The target is RelE, the toxin of an addiction module from Acidobacteriota, and the starting design is a 64-residue minibinder.

Target sequence: MSAVISYTSVYEKRVGKILRHEEQEAMELHVADNPERHPLVPGTGGVRKARWGRRGKGKRAGVRVIYFYRSTADVVYFLDIYAKSEKEDLTPADKQELKELVNRLRGIQ

Starting design: SIEEKLKEELKKLQELREKGVLSDEFFEELKKQLEKIAAASSKEEQEKLFDKFMKENGFSFREV

Predicted structure:
Amino acid sequence: MSAVISYTSVYEKRVGKILRHEEQEAMELHVADNPERHPLVPGTGGVRKARWGRRGKGKRAGVRVIYFYRSTADVVYFLDIYAKSEKEDLTPADKQELKELVNRLRGIQ
Amino acid sequence: SIEEKLKEELKKLQELREKGVLSDEFFEELKKQLEKIAAASSKEEQEKLFDKFMKENGFSFREV
């Protein structure tokens, strides 16, 4: 029984700048272990945002992991990642782009 | 070479479909885009279009 994790090029280019390799692995497995636990992002057709605290000196810098779980295929798609210090939240344009990608991943239009 | 890049990307897309990452419909859409790139009139244009394709549609995967 294995899950599939998929990555967009956007995520791949950004994640190494934000998380060390070992922490990236831990974060991805944490999400994949329970992919429906994290909050849905309204207006995206099913994208979720997980909070992750980077390893630090007693306080964690907030990281937001943007992903989609397609339960029918049991695939977790890591779509984007950002540090809260660099970006406050997803914009309406971001959400529209995510919705369009999710529709294509599901096979809707 | 651009020819090798196109062949490698098509193989990757086929694997993504087999693993369930891409729907059949999305796979066919991306395959058509690669075919249009291959049909471009020059290798310079092919490289330009391929770079754009990879920025917009690149995926990878692993099993856990």
């Amino acid at each position: 029984m294995s899950a599939v994790i998929s990555y967009t090029s956007v995520y791949e280019k950004r994640v190494g700048k934000i998380l060390r390799h070992e922490e990236q692995e831990a974060m991805e497995l944490h999400v994949a272990d329970n992919p429906e636990r994290h909050p849905l992002v309204p207006g995206t057709g099913g994208v979720r945002k997980a909070r992750w605290g980077r390893r630090g000196k007693g306080k964690r810098a907030g990281v937001r992991v943007i992903y989609f779980y397609r339960s029918t295929a049991d695939v977790v798609y890591f779509l984007d990642i950002y540090a809260k210090s660099e970006k406050e939240d997803l914009t309406p344009a971001d959400k529209q782009e995510l919705k369009e990608l999710v529709n294509r991943l599901r096979g809707i239009q | 070479s651009i020819e090798e890049k196109l062949k490698e990307e098509l193989k990757k897309l086929q694997e993504l479909r087999e693993k369930g990452v891409l729907s059949d419909e999305f796979f066919e859409e991306l395959k058509k885009q690669l075919e249009k790139i291959a049909a471009a009139s020059s290798k310079e244009e092919q490289e330009k279009l391929f770079d754009k394709f990879m920025k917009e549609n690149g995926f990878s995967f692993r099993e856990v």

The binder has three helices and a short C-terminal strand, which pairs backbone to backbone with target A3, I5 and Y7. The loop after its first helix reaches target S6, R70 and Y77, while its second helix lies against target R104 and L105.

All structures here are predicted, and every effect on binding is judged from those models, not measured. Each step makes substitutions in the baseline, the best binder design so far.

## Step 1: Two phenylalanines

What happens with F26->Y in the second helix and F61->S in the strand?

The variant is a poorer predicted binder and is set aside. In the baseline, F26 rests against target R104 and L105, and F61 against target V4 and S6. The variant cannot be placed reliably, so its contacts are unknown. An added hydroxyl or a lost ring could each disturb that packing.

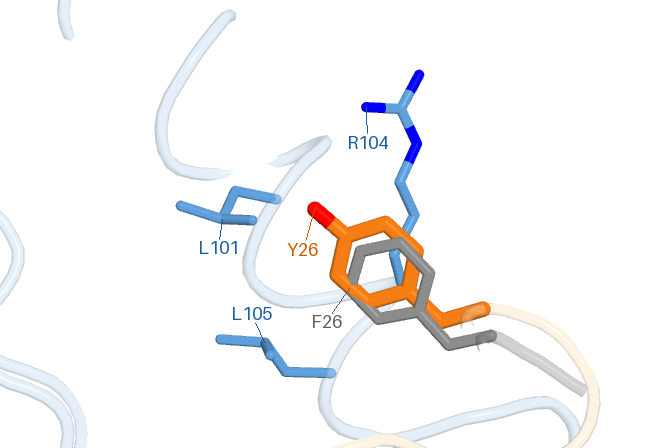
F26->Y is shown by target L101, R104 and L105, with the old side chain gray, the new one orange and target residues blue. Dashes in these pictures mark polar contacts in a single prediction; the text follows the consensus of the predictions, so the two can differ.

## Step 2: Loop and strand

How do V21->L, S60->D and R62->K fare together?

They score far below the baseline, with no dependable model of the complex. Originally, V21 touches target S6, S60 hydrogen-bonds to target E12, and R62 forms salt bridges with target E25 and E28. Aspartate might repel target E12, though no substitution is isolated.

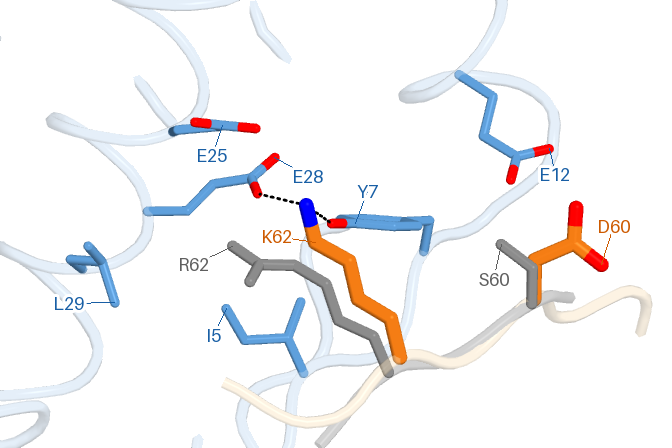
R62->K and S60->D appear with target I5, Y7, E12, E25 and E28.

## Step 3: An added methyl

What does S23->T do in the loop after the first helix?

Its predicted effect is positive, and it enters the baseline. Serine only grazes target R104, L105 and G107, and threonine adds a light touch on target R106. The methyl may fill a little space or steady the loop.

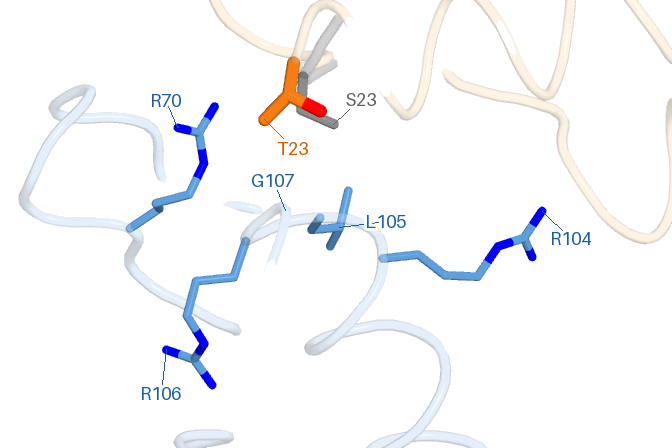
S23->T is drawn with target R104, L105, R106 and G107.

## Step 4: Basic side chains

What follows from E9->R in the first helix and R62->K in the strand?

The pair gives a better predicted binder, and both are kept. Binder position 9 has no lasting target contact in either form. K62 retains the backbone pairing, the packing on target I5 and Y7 and the salt bridge to target E28, but loses the bonds to target Y7 and E25. Elsewhere, binder F59 gains target L101 and F61 leaves target S6. These contacts do not clearly explain the gain, but lysine is evidently tolerated, so R62->K alone is an unlikely cause of step 2's result.

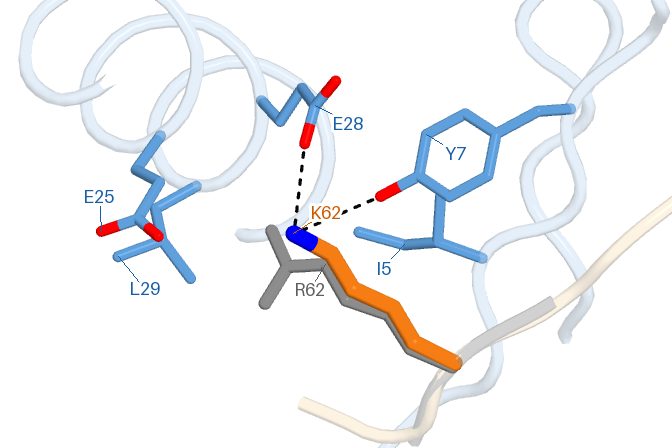
R62->K is shown among target I5, Y7, E25 and E28.

## Step 5: The end of the first helix

How does K19->V compare?

It scores far below the baseline, and its position on the target becomes uncertain. K19 only brushes target V4 and V75, which hardly accounts for such a drop.

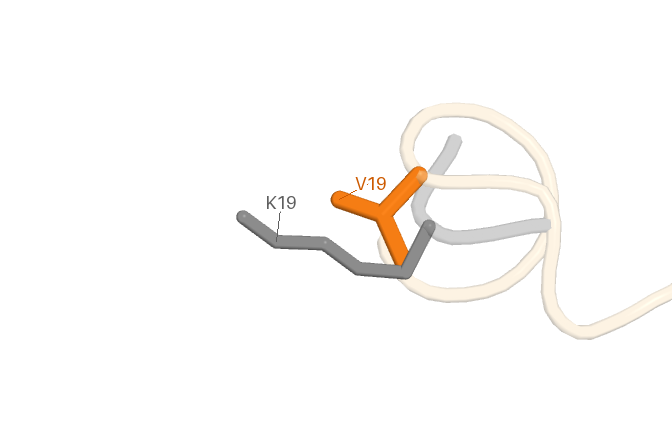
K19->V is laid onto the earlier design's pose, with no target residue near enough to draw.

## Step 6: A loop glycine

What is the effect of G20->Y?

The predicted effect is strongly negative. The backbone of G20 hydrogen-bonds to target R70, whereas the tyrosine variant has no trustworthy pose. Glycine allows backbone angles that other residues resist, and this turn may depend on them.

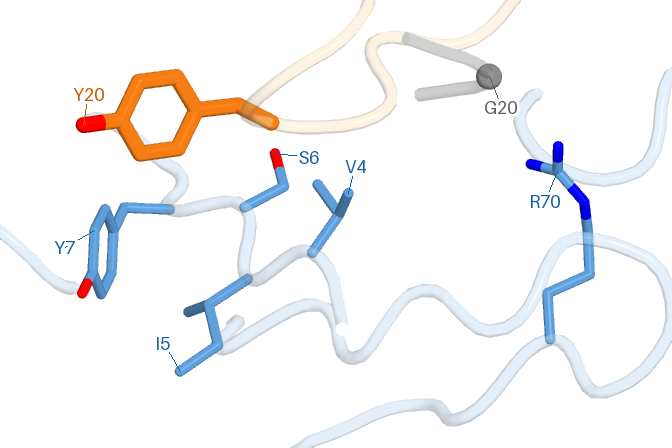
G20->Y is overlaid on the earlier pose near target S6, Y7 and R70.

## Step 7: A different ring

Where does F26->H leave the design?

It is a much poorer predicted binder, with no reliable docking. Histidine is smaller and more polar than phenylalanine, and probably a weaker partner for target L105 and the aliphatic stem of target R104. This lone substitution points to the importance of F26.

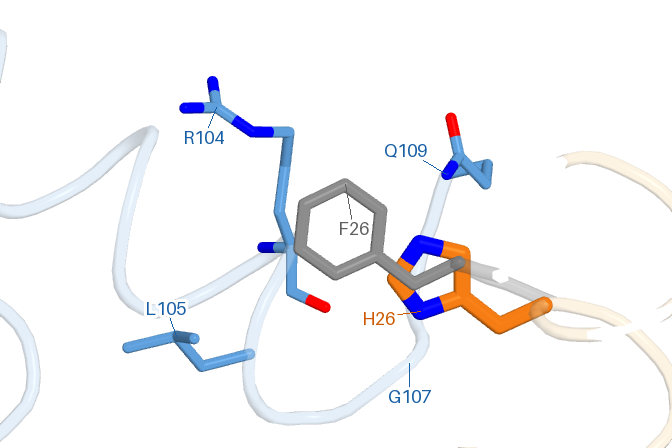
F26->H appears beside target R104, L105, G107 and Q109.

## Step 8: Alanine and two glutamines

What comes of G20->A, E29->Q and N57->Q?

The combination scores far below the baseline. A20 keeps the backbone bond to target R70. However, Q29 reduces a salt bridge with target R104 to a slight touch, and Q57 gives up N57's hydrogen bond to the same arginine. Losing both links is a plausible cause, although alanine may also strain the loop.

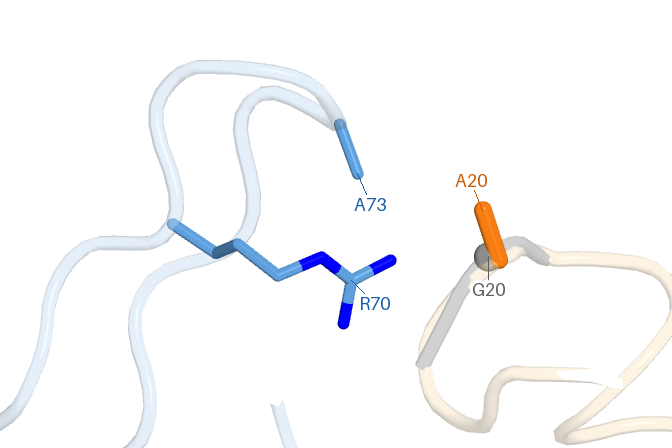
G20->A is drawn with target R70 and A73.

## Step 9: Two acids and a hydroxyl

How do K36->E, N57->D and F61->Y perform?

The predicted effect is about neutral, so the baseline stands. Binder position 36 stays clear of the target, D57 turns a hydrogen bond with target R104 into a salt bridge, and Y61 meets target V4 as F61 does. Binder G58 gains a backbone bond to target S9, while V21 loses one to target R70. The changes may offset each other.

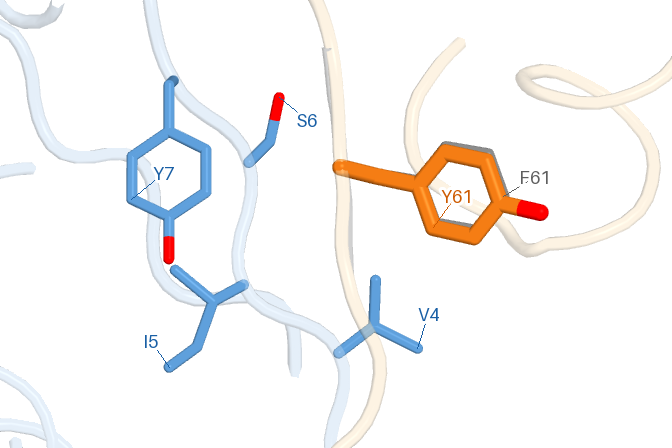
F61->Y is shown along target V4, I5, S6 and Y7.

## Step 10: Positions 26 and 62

What do F26->K and K62->I bring?

They make a far poorer predicted binder whose placement is unresolved. One removes the ring lying on target R104 and L105 and puts a positive charge near that arginine. The other removes the charge paired with target E28. Either could be costly.

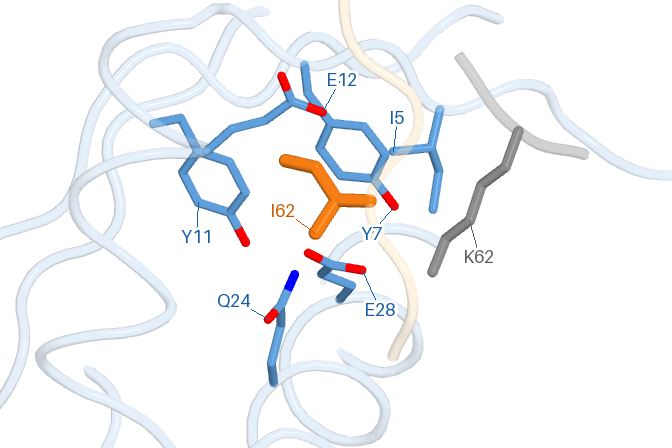
K62->I is superimposed on the earlier pose near target I5, Y7 and E28.

## Step 11: A helix leucine

What does L30->S do in the second helix?

The predicted effect is strongly negative, and no convincing pose emerges. L30 has only marginal contact with target R104, so the interface explains little. Leucine may instead support the binder's own helical core, which a small polar serine would weaken.

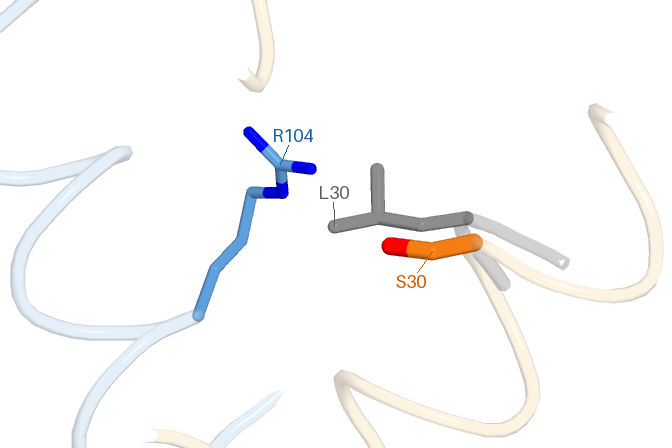
L30->S is shown with target R104.

## Step 12: Two helices and the strand

How does the design respond to K19->V, Q46->K and F61->Y?

It scores above the baseline, and all three carry forward. V19 skims target V4 and no longer reaches V75. Binder position 46 has no stable target contact before or after. Y61 packs on target S6 as well as V4, which may help, although it shows no such gain in step 9. Since K19->V alone fares so poorly in step 5, its effect seems to depend on the accompanying substitutions.

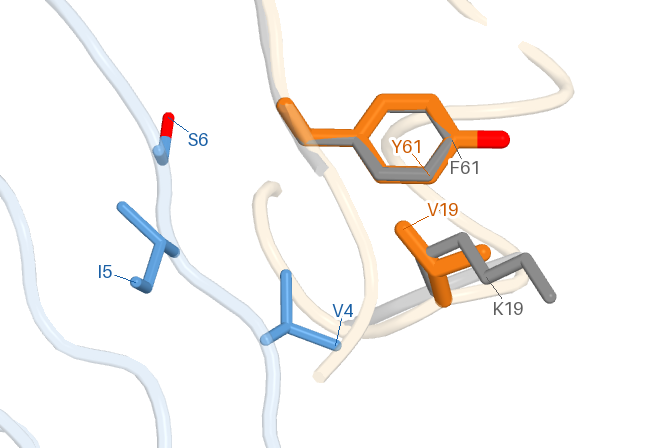
F61->Y and K19->V appear with target V4, I5 and S6.

## Step 13: The third helix

What changes with E56->I?

The variant scores about level with the baseline and is not adopted. Glutamate has no persistent target contact, and isoleucine just grazes target R104, apparently too lightly to matter.

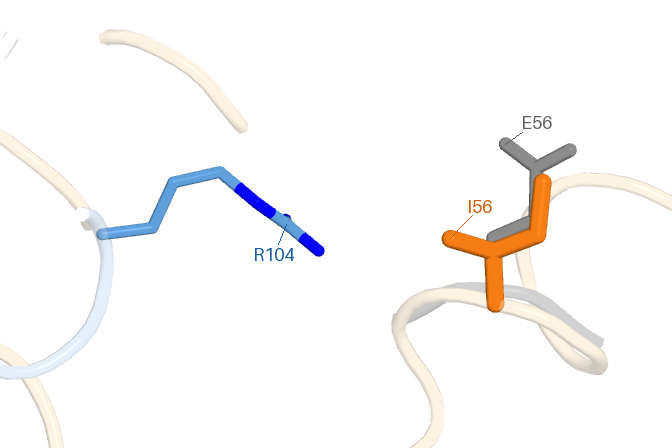
E56->I is drawn near target R104.

## Step 14: Positions 36 and 63

What results from K36->E and E63->L?

Predicted binding is essentially unchanged, and neither is retained. Binder position 36 again stays off the interface. L63 makes the same faint contacts as glutamate with target S2, A3 and V4, suggesting little to gain from a hydrophobic group there.

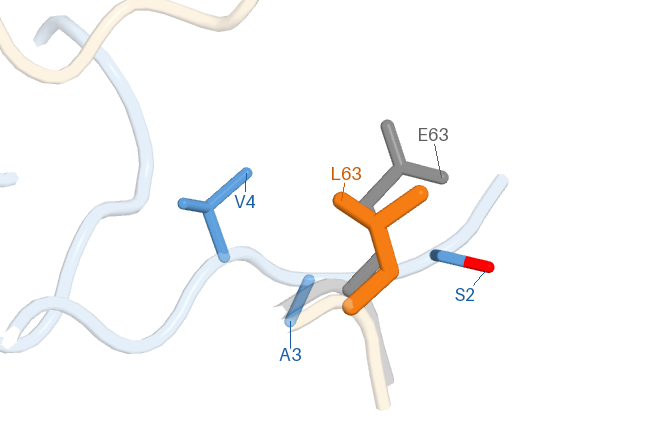
E63->L is shown beside target S2, A3 and V4.

## Step 15: Methionine, aspartate and glutamine

How do L16->M, N57->D and E63->Q compare?

They yield a better predicted binder, which becomes the baseline. Binder position 16 makes no regular target contact either way, and Q63 keeps the light touch on target S2, A3 and V4. N57, by now only brushing target R104, becomes an aspartate that forms a salt bridge with it, while binder Y61 loses target V4. The bridge is an appealing explanation, but it also forms in step 9 without a net gain.

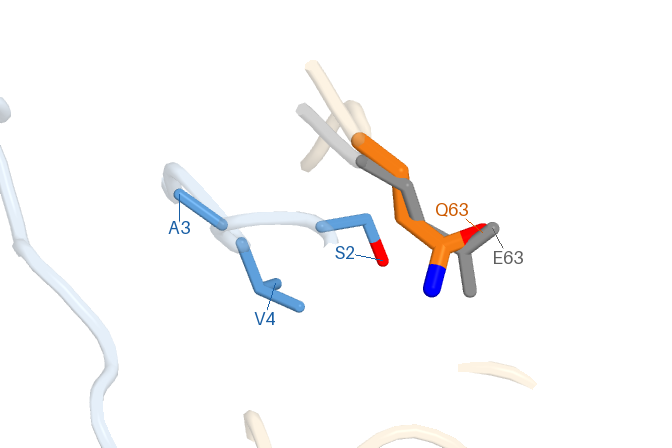
E63->Q is drawn with target S2, A3 and V4.

## Step 16: Second helix and strand

What happens with E25->H, E29->D and Y61->H?

The variant scores far below the baseline and cannot be docked with confidence. In the baseline, binder E25 lies against target G107, E29 pairs with target R104, and Y61 rests on target S6. A shorter acid might fall short of the arginine, but either histidine could also be responsible.

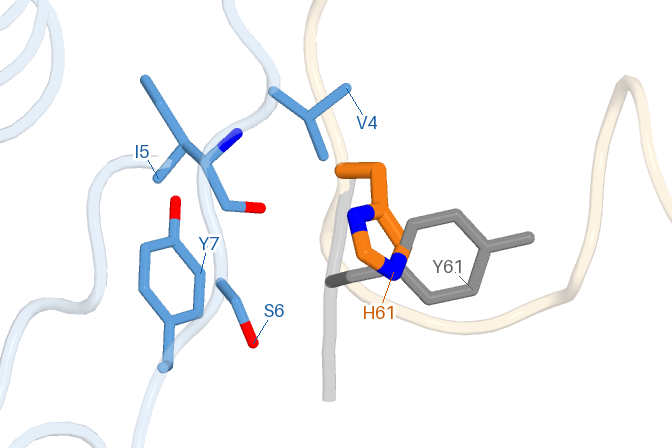
Y61->H appears along target V4, I5, S6 and Y7.

## Step 17: Two polar replacements

What is the effect of F26->N and V64->S?

The predicted effect is strongly negative, leaving the pose in doubt. Besides removing the ring at target R104 and L105, the pair removes the valine nestled against target A3, I5 and L29. Small polar groups probably cover these largely nonpolar surfaces poorly.

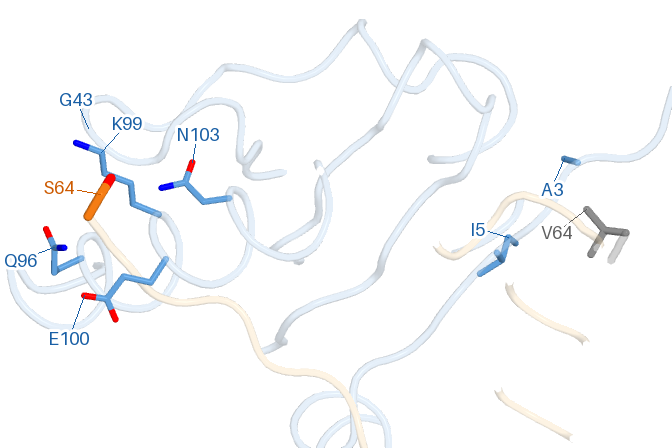
V64->S is laid onto the earlier pose, with target residues including A3 and I5.

## Step 18: Around the start of the strand

How do F59->Y and Y61->D fare?

Together they give a much poorer predicted binder with no credible placement. F59 sits against target T8, L101 and L105, where a hydroxyl may be hard to bury. Aspartate replaces the ring on target S6 with a charge. The two effects cannot be separated.

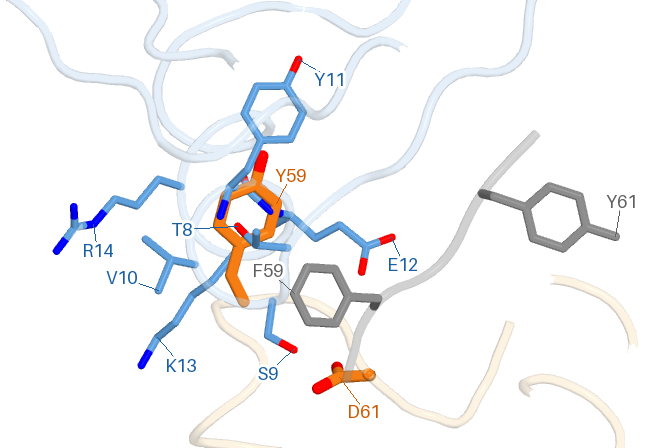
F59->Y and Y61->D are overlaid on the earlier pose near target T8, S9 and V10.

## Step 19: Larger side chains

What do L30->F and S60->W do?

They score far below the baseline, and the binding geometry is uncertain. S60 bonds to target S6, Y7 and E12; tryptophan lacks its hydroxyl and may crowd the strand pairing. Phenylalanine, replacing a leucine that scarcely meets target R104, could disrupt the binder's own packing.

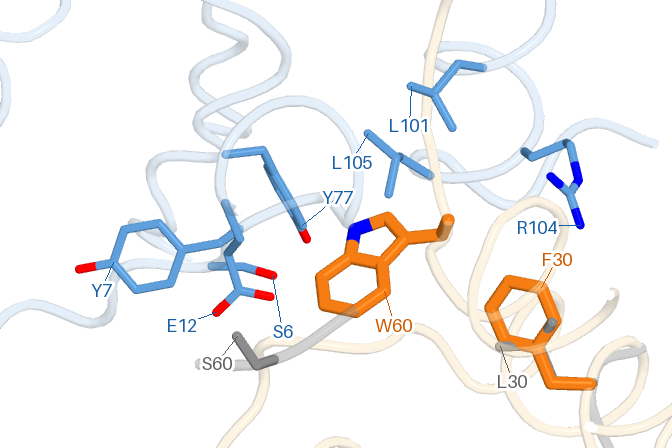
S60->W and L30->F are superimposed on the earlier pose with target S6, Y7, E12 and R104.

## What this target wants

The best design is the one from step 15. It carries E9->R, L16->M, K19->V, S23->T, Q46->K, N57->D, F61->Y, R62->K and E63->Q, and is a far better predicted binder than the start, with a confidently modelled interface.

Final design: SIEEKLKERLKKLQEMREVGVLTDEFFEELKKQLEKIAAASSKEEKEKLFDKFMKEDGFSYKQV

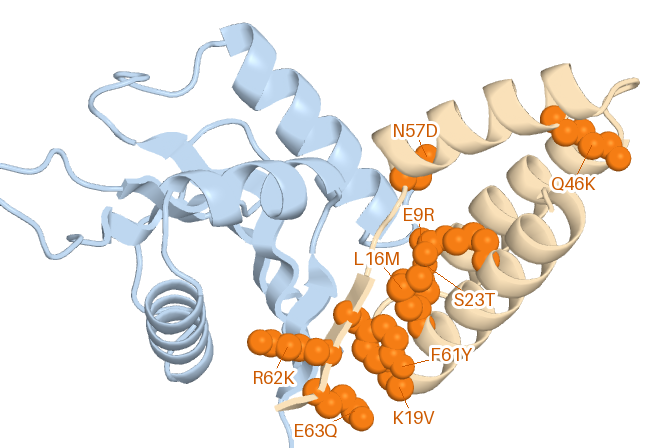
The final complex shows the target in pale blue, the binder in pale orange and the changed side chains as orange spheres.

The predictions favor a binder strand paired with target A3, I5 and Y7. Along it, they favor a small hydrogen-bonding S60 for target E12, phenylalanine or tyrosine at 61, a basic residue at 62 for target E28, and nonpolar V64 against target A3, I5 and L29.

At the target's C-terminal helix, the models favor binder F26 and F59 around target L105, with acidic E29 and D57 engaging target R104. In the binder's first loop, they favor G20 and V21, whose backbones bond to target R70 and Y77, and threonine at 23 beside target R106.

The clearest substitutions to avoid, each strongly unfavorable in the models when made alone, are a bulky ring at 20, histidine at 26, serine at 30 and an unaccompanied valine at 19. Evidence from combined substitutions also argues, less firmly, against small polar or charged replacements for the interface rings, acid or bulk at 60, and stripping target R104 of its partners.